The target was the 12.7 kDa non-structural protein of rat coronavirus, or possibly one domain of it.

Target sequence: MEIWHVSDARLRRTRDFGVTRLEDFCFQFNYIQPRVGYCRVPLKAWCSNQGKFAAQFTLKSCEKSGQEKVITSFTAYDKTVKKAVSKLVEEAVDFIIWRATYLERNV

Starting minibinder, 67 residues long: MEELFELLRRLRKKSRRLAKSGEVSAEEAKAIFEVRMAAHEFISSGSTDPKKLEETKNLLRNVLNSL

Structure prediction before any mutation:
Amino acid sequence: MEIWHVSDARLRRTRDFGVTRLEDFCFQFNYIQPRVGYCRVPLKAWCSNQGKFAAQFTLKSCEKSGQEKVITSFTAYDKTVKKAVSKLVEEAVDFIIWRATYLERNV
Amino acid sequence: MEELFELLRRLRKKSRRLAKSGEVSAEEAKAIFEVRMAAHEFISSGSTDPKKLEETKNLLRNVLNSL
Repeated sequence: MEIWHVSDARLRRTRDFGVTRLEDFCFQFNYIQPRVGYCRVPLKAWCSNQGKFAAQFTLKSCEKSGQEKVITSFTAYDKTVKKAVSKLVEEAVDFIIWRATYLERNV
Repeated sequence: MEELFELLRRLRKKSRRLAKSGEVSAEEAKAIFEVRMAAHEFISSGSTDPKKLEETKNLLRNVLNSL
């Protein structure tokens, strides 16, 4: 199964899939710019309600040393790439807001 | 797997309400954060291990029930 990246689709001017909001939040909160990937889920996969497509990225921050720190990975599934990416963005943005609101505020 | 995504959706909705009201303690925030990370790590791993799936669902259920 070949994995395709949204950045490549944007360079070819074929698709954007709506990742700008995630990119803006990562920039605003000082995370590494997201590299969102997508692929077609194999028909044999047992995902019961999924969709034919998966979207994924890994949320990373940059430490003082310049090294990347992996925070977590996100994956979403839907019937189209656009919908899978939309679900992914919604979950990830909510996570970023939650982390900023509650972990930073309560430190 | 279907139920895992449903539990995550419920936790996300409840997290939004709690964030808006400001009525979450530091311990609750940490608990929510940790189970969301564990669930996303399991989903992103591509694992279909039914034991791990049930354990992950129970982590979410426990946090949801404690809120």

The site on the target spanned a helical face running from Glu91 to Leu103, strand residues including Thr72, Thr75 and Tyr77, and loop residues Met1, Trp46 and Cys47. All structures and outcomes here were computed, and none was measured. The starting design could not be placed on the target with confidence.

## Mutant 1: position 5

The mutation p.Phe5Leu removed a first-helix ring with no established contacts. Predicted affinity turned out about the same, and the start was retained. The binder still lacked a reliable pose.

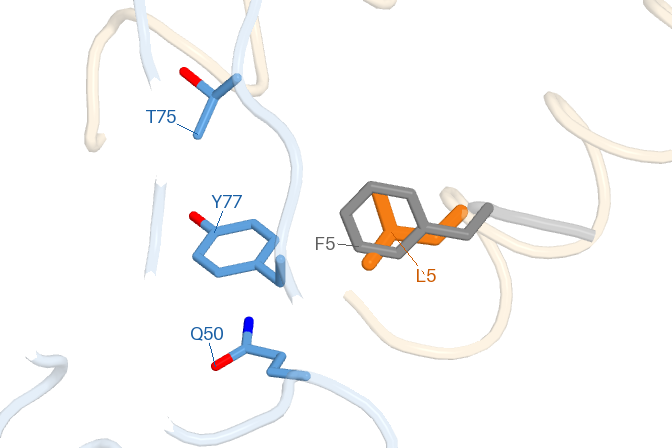
Binder p.Phe5Leu, old side chain gray and new orange, with target Gln50, Thr75 and Tyr77 in blue. Here and below, any dashes link polar atoms that lie close in one sampled model; the discussion ignores those that don't recur across predictions.

## Mutant 2: the second helix

The mutations p.Ala29Phe, p.His40Tyr and p.Ile43Leu changed residues whose partners were likewise unknown. The computed effect on binding was neutral, and they were dropped. No dependable interface emerged.

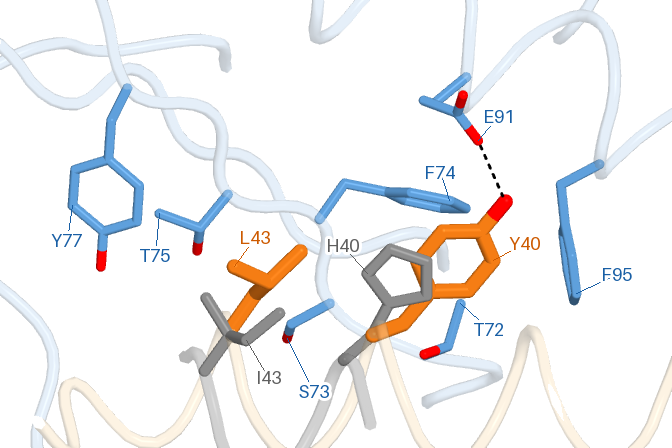
Binder p.His40Tyr and p.Ile43Leu with target Thr72, Phe74, Thr75, Tyr77 and Phe95.

## Mutant 3: positions 2, 40 and 46

Next, p.Glu2Asp, p.His40Asn and p.Gly46Phe entered the still unplaced binder. They were beneficial for predicted binding and were kept. A defined pose appeared, with binder Asp2 and Asn40 hydrogen-bonded to target Gln50 and Thr72, respectively. Binder Phe46 lay against target Met1, Pro42, Ala54, Thr75 and Tyr77. Its ring plausibly supplied a hydrophobic anchor that glycine could not, although the mutations were not tested separately.

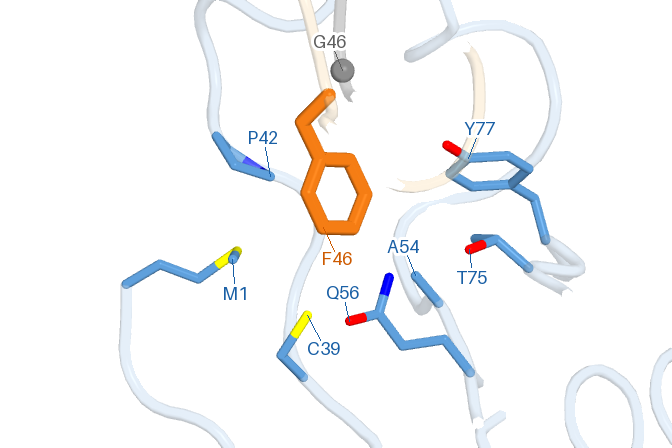
Binder p.Gly46Phe with target Met1, Pro42, Ala54, Thr75 and Tyr77.

## Mutant 4: positions 36 and 37

The pair p.Arg36Met and p.Met37Phe replaced an arginine salt-bridged to target Asp94 and a methionine touching target Thr72; both had also met target Phe95. There was reason to expect weaker binding than with the best design so far, and the pair was rejected. The pose became uncertain, perhaps through lost charge pairing, crowding by the ring, or both.

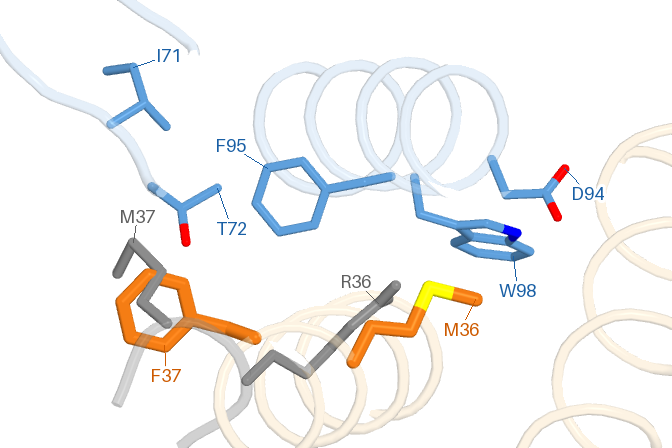
Binder p.Arg36Met and p.Met37Phe with target Thr72, Asp94 and Phe95.

## Mutant 5: positions 29 and 48

Here p.Ala29Val enlarged a residue against target Tyr102, and p.Thr48Trp replaced one that met target Trp46 through packing and a backbone hydrogen bond. By the model's reckoning this was a weaker binder, and it was discarded. Binder Val29 added target Trp98, while Trp48 reached target Lys44 and Ala45, but binder Asp2 and Phe5 lost target Gln50. The extra bulk may have disturbed the fit elsewhere.

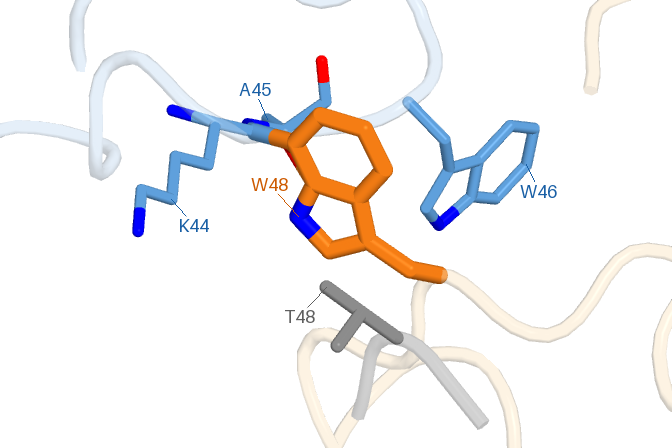
Binder p.Thr48Trp with target Lys44, Ala45 and Trp46.

## Mutant 6: positions 1 and 47

The mutations p.Met1Trp and p.Ser47Tyr replaced a methionine resting on target Trp46 and a serine that only grazed it. Modelled binding was impaired, and neither was kept. Binder Trp1 held the same partner and Tyr47 reached target Pro42, Lys44 and Ala45. However, backbone hydrogen bonds to target Gln56 and Trp46 disappeared, possibly outweighing the new packing.

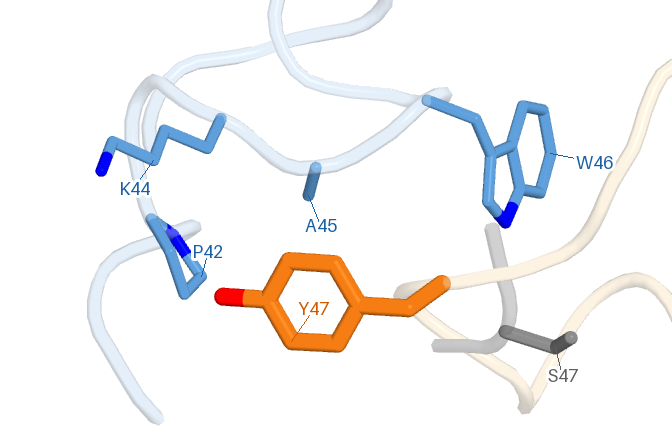
Binder p.Ser47Tyr with target Pro42, Lys44, Ala45 and Trp46.

## Mutant 7: positions 12, 36, 37 and 48

Arginines paired with target Glu91 and Asp94 were removed by p.Arg12Asn and p.Arg36Met. Alongside, p.Met37Leu changed a contact with target Thr72 and Phe95, and p.Thr48Met one with target Trp46. Predicted affinity came out lower, and the set was rejected. As in mutant 4, altering binder Arg36 and Met37 left no trustworthy pose, suggesting that one or both helped to seat the binder.

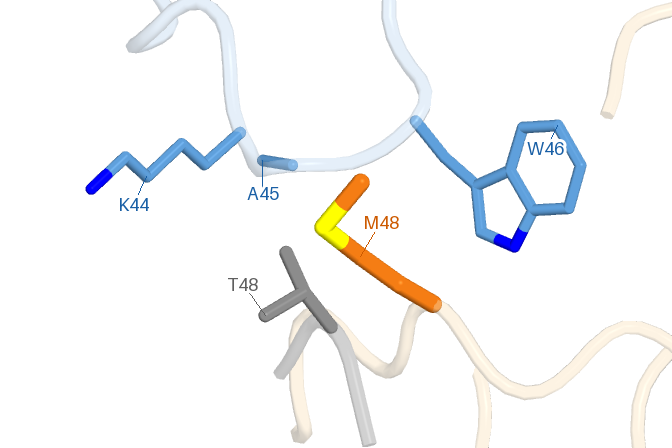
Binder p.Thr48Met with target Lys44, Ala45 and Trp46.

## Mutant 8: positions 33 and 56

The mutation p.Phe33Leu replaced a ring lying on target Phe95, Trp98 and Arg99, while p.Thr56Val fell outside the interface. The computed effect on binding was favorable, and both were carried forward. Binder Leu33 kept those partners and added target Leu103, so its branched side chain may have fitted better. Binder Val56 made no lasting contact, though an indirect contribution remained possible.

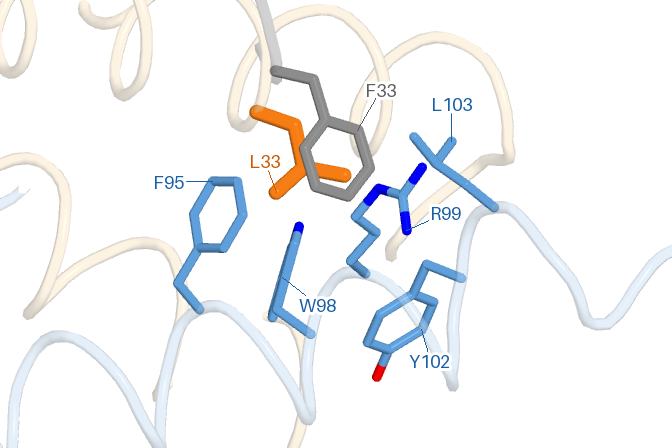
Binder p.Phe33Leu with target Phe95, Trp98, Arg99 and Leu103.

## Mutant 9: positions 13, 26, 28 and 67

Among the residues changed by p.Lys13Glu, p.Ala26Lys, p.Glu28Ile and p.Leu67Ile, only Ala26 had even brushed the target, at Leu103. The set was inconsequential for predicted binding and was dropped. Binder Lys26 packed against target Leu103 and hydrogen-bonded to the backbone of target Arg105, without evident net benefit. The others stayed off the interface.

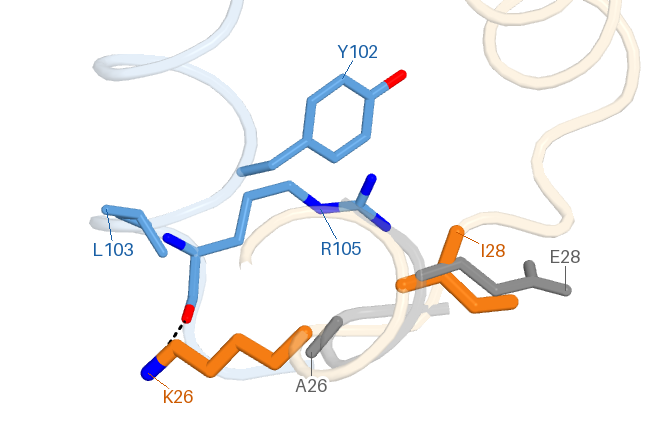
Binder p.Ala26Lys and p.Glu28Ile with target Tyr102, Leu103 and Arg105.

## Mutant 10: positions 8, 15, 26 and 35

This mutant combined p.Leu8Tyr and p.Val35Ala, at positions without stable contacts, with p.Ser15Ala against target Trp98 and p.Ala26Lys near target Leu103. Slightly stronger binding was expected, and it became the best design so far. Binder Tyr8 packed against and hydrogen-bonded to target Glu91, while Ala15 and Lys26 met target Trp98 and Leu103, respectively. A tyrosine hydroxyl suits a carboxylate and may have helped, but its share was not isolated.

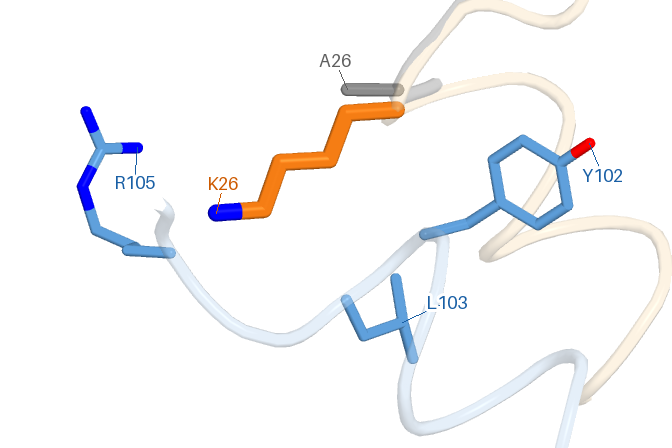
Binder p.Ala26Lys with target Tyr102, Leu103 and Arg105.

## Mutant 11: positions 8 and 33

The reversions p.Tyr8Leu and p.Leu33Phe removed the tyrosine on target Glu91 and the leucine among target Phe95, Trp98, Arg99 and Leu103. The model judged this a weaker binder, and it was discarded. Binder Leu8 no longer engaged the target, and Phe33 missed target Leu103. This agreed with mutants 8 and 10, without showing which reversion cost more.

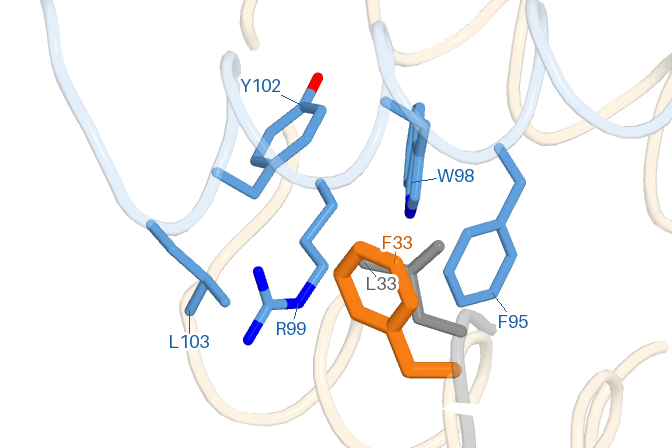
Binder p.Leu33Phe with target Phe95, Trp98, Arg99 and Leu103.

## Mutant 12: position 29

On its own, p.Ala29Tyr replaced a methyl group tucked against target Trp98 and Tyr102. Predicted binding was severely impaired, and alanine stayed. The tyrosine kept both partners and hydrogen-bonded to target Arg99, but the binder shifted and its Arg12 lost salt bridges to target Glu90 and Asp94. The ring was probably too large for the original arrangement.

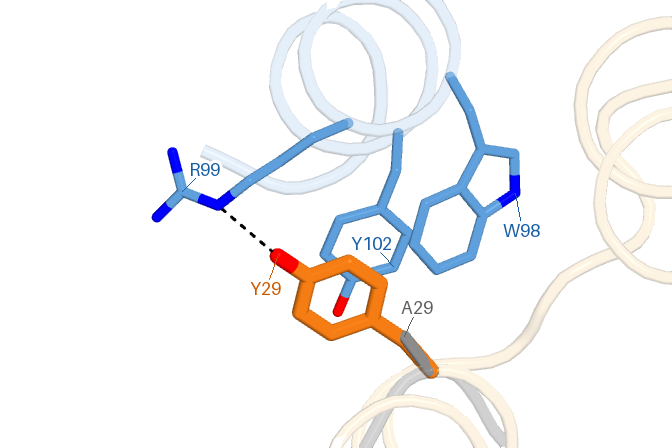
Binder p.Ala29Tyr, with the old binder laid onto the new pose, beside target Trp98, Arg99 and Tyr102.

## Mutant 13: positions 38, 50 and 67

The mutations p.Ala38Leu, p.Pro50Glu and p.Leu67Ile changed residues with no persistent target partner. Computed affinity proved essentially unchanged, and none was kept. The replacements also stayed clear of the target, which probably explained the indifference.

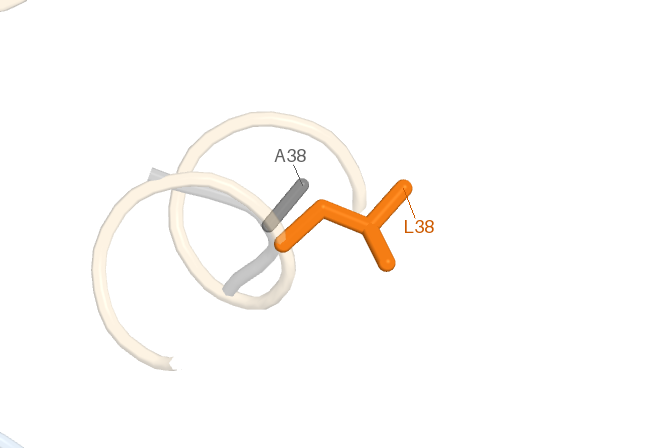
Binder p.Ala38Leu, with no target residue near enough to be drawn.

## Mutant 14: position 46

The single mutation p.Phe46Trp enlarged a ring that by then touched target Met1 and Tyr77. Its predicted effect on binding was slightly favorable, and it was adopted. The indole retained both partners and added target Cys39, Cys47 and Ala54, presumably filling this largely nonpolar patch more completely.

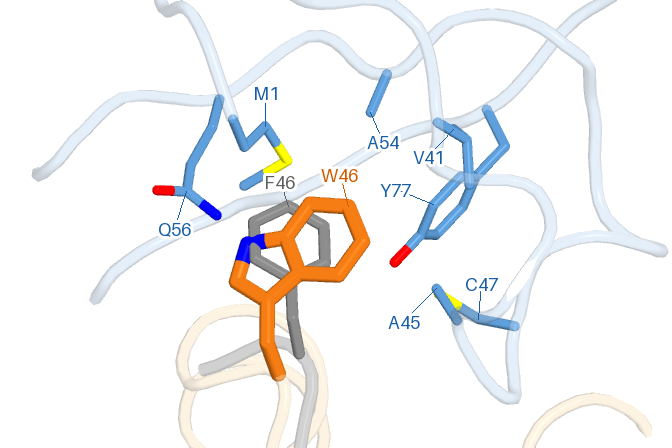
Binder p.Phe46Trp with target Met1, Cys47, Ala54 and Tyr77.

## Mutant 15: positions 8, 12, 45 and 46

Here p.Tyr8His and p.Arg12Ile replaced partners of target Glu91, the arginine also pairing with target Asp94. They came with p.Ser45Ala, off the interface, and p.Trp46Phe, in the nonpolar patch. The combination was harmful to modelled binding and was rejected. Binder His8 scarcely reached target Glu91, Ile12 touched it without complementing its charge, and Phe46 lost the target cysteines. Weakened polar pairing was a likely contributor.

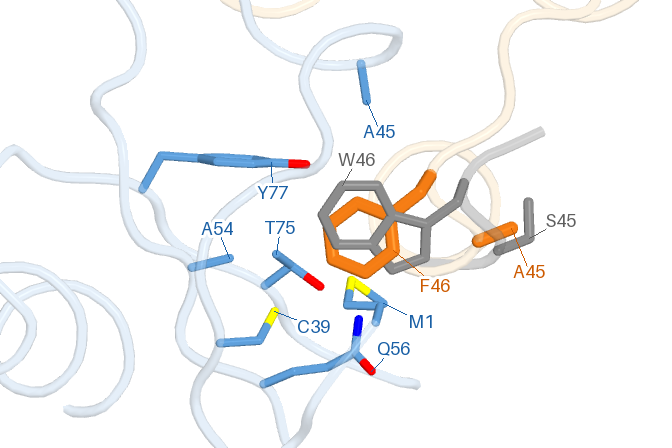
Binder p.Trp46Phe and p.Ser45Ala with target Met1, Cys39, Ala54 and Tyr77.

## Mutant 16: positions 46 and 67

The mutation p.Trp46Phe again removed the indole from the patch around target Cys39 and Tyr77, accompanied only by p.Leu67Ile, away from the target. Binding was expected to be neither stronger nor weaker, so the best design so far stood. Binder Phe46 met target Met1 and Trp46, and binder Glu41 gained a hydrogen bond to the backbone of target Ser73. Such rearrangements may have compensated, and tryptophan's advantage appeared small at most.

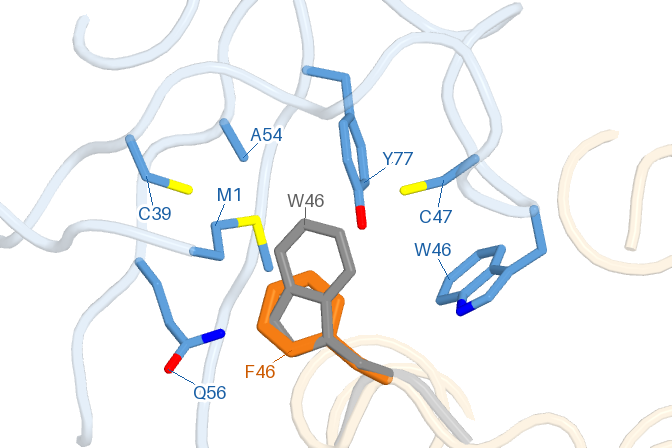
Binder p.Trp46Phe with target Met1, Cys39, Trp46 and Tyr77.

## What the predictions favored

Mutant 14 was the best design overall. It was predicted to bind far better than the start, although confidence in its interface was only moderate.

Final sequence: MDELFELYRRLRKKARRLAKSGEVSKEEAKAILEARMAANEFISSWSTDPKKLEEVKNLLRNVLNSL

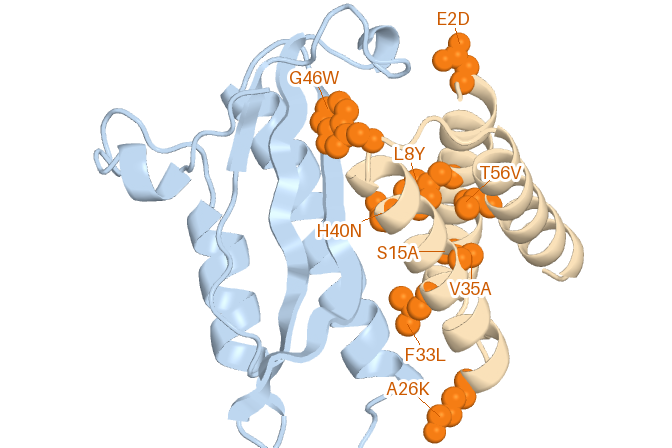
The final complex, target pale blue and binder pale orange, with side chains that differ from the start as orange spheres.

The predictions favored an aromatic residue at binder position 46, tryptophan perhaps narrowly over phenylalanine, against target Met1, Ala54 and Tyr77. Opposite acidic target Glu91 and Asp94, they favored positive charge and hydrogen-bond donors, supplied by binder Arg12, Arg36 and Tyr8, with binder Met37 nearby on target Phe95. Around target Trp98, Tyr102 and Leu103, they favored modest aliphatic side chains, namely binder Leu33 and Ala29. Most of these preferences were inferred from combined mutations.

They disfavored replacing binder Arg36 and Met37 together, stripping the polar partners from target Glu91, and placing a large ring at binder position 29. Combinations with bulkier residues at binder positions 1, 47 and 48 also fared worse, sometimes despite new local contacts, which suggested that added packing was worth having only where it preserved the surrounding fit.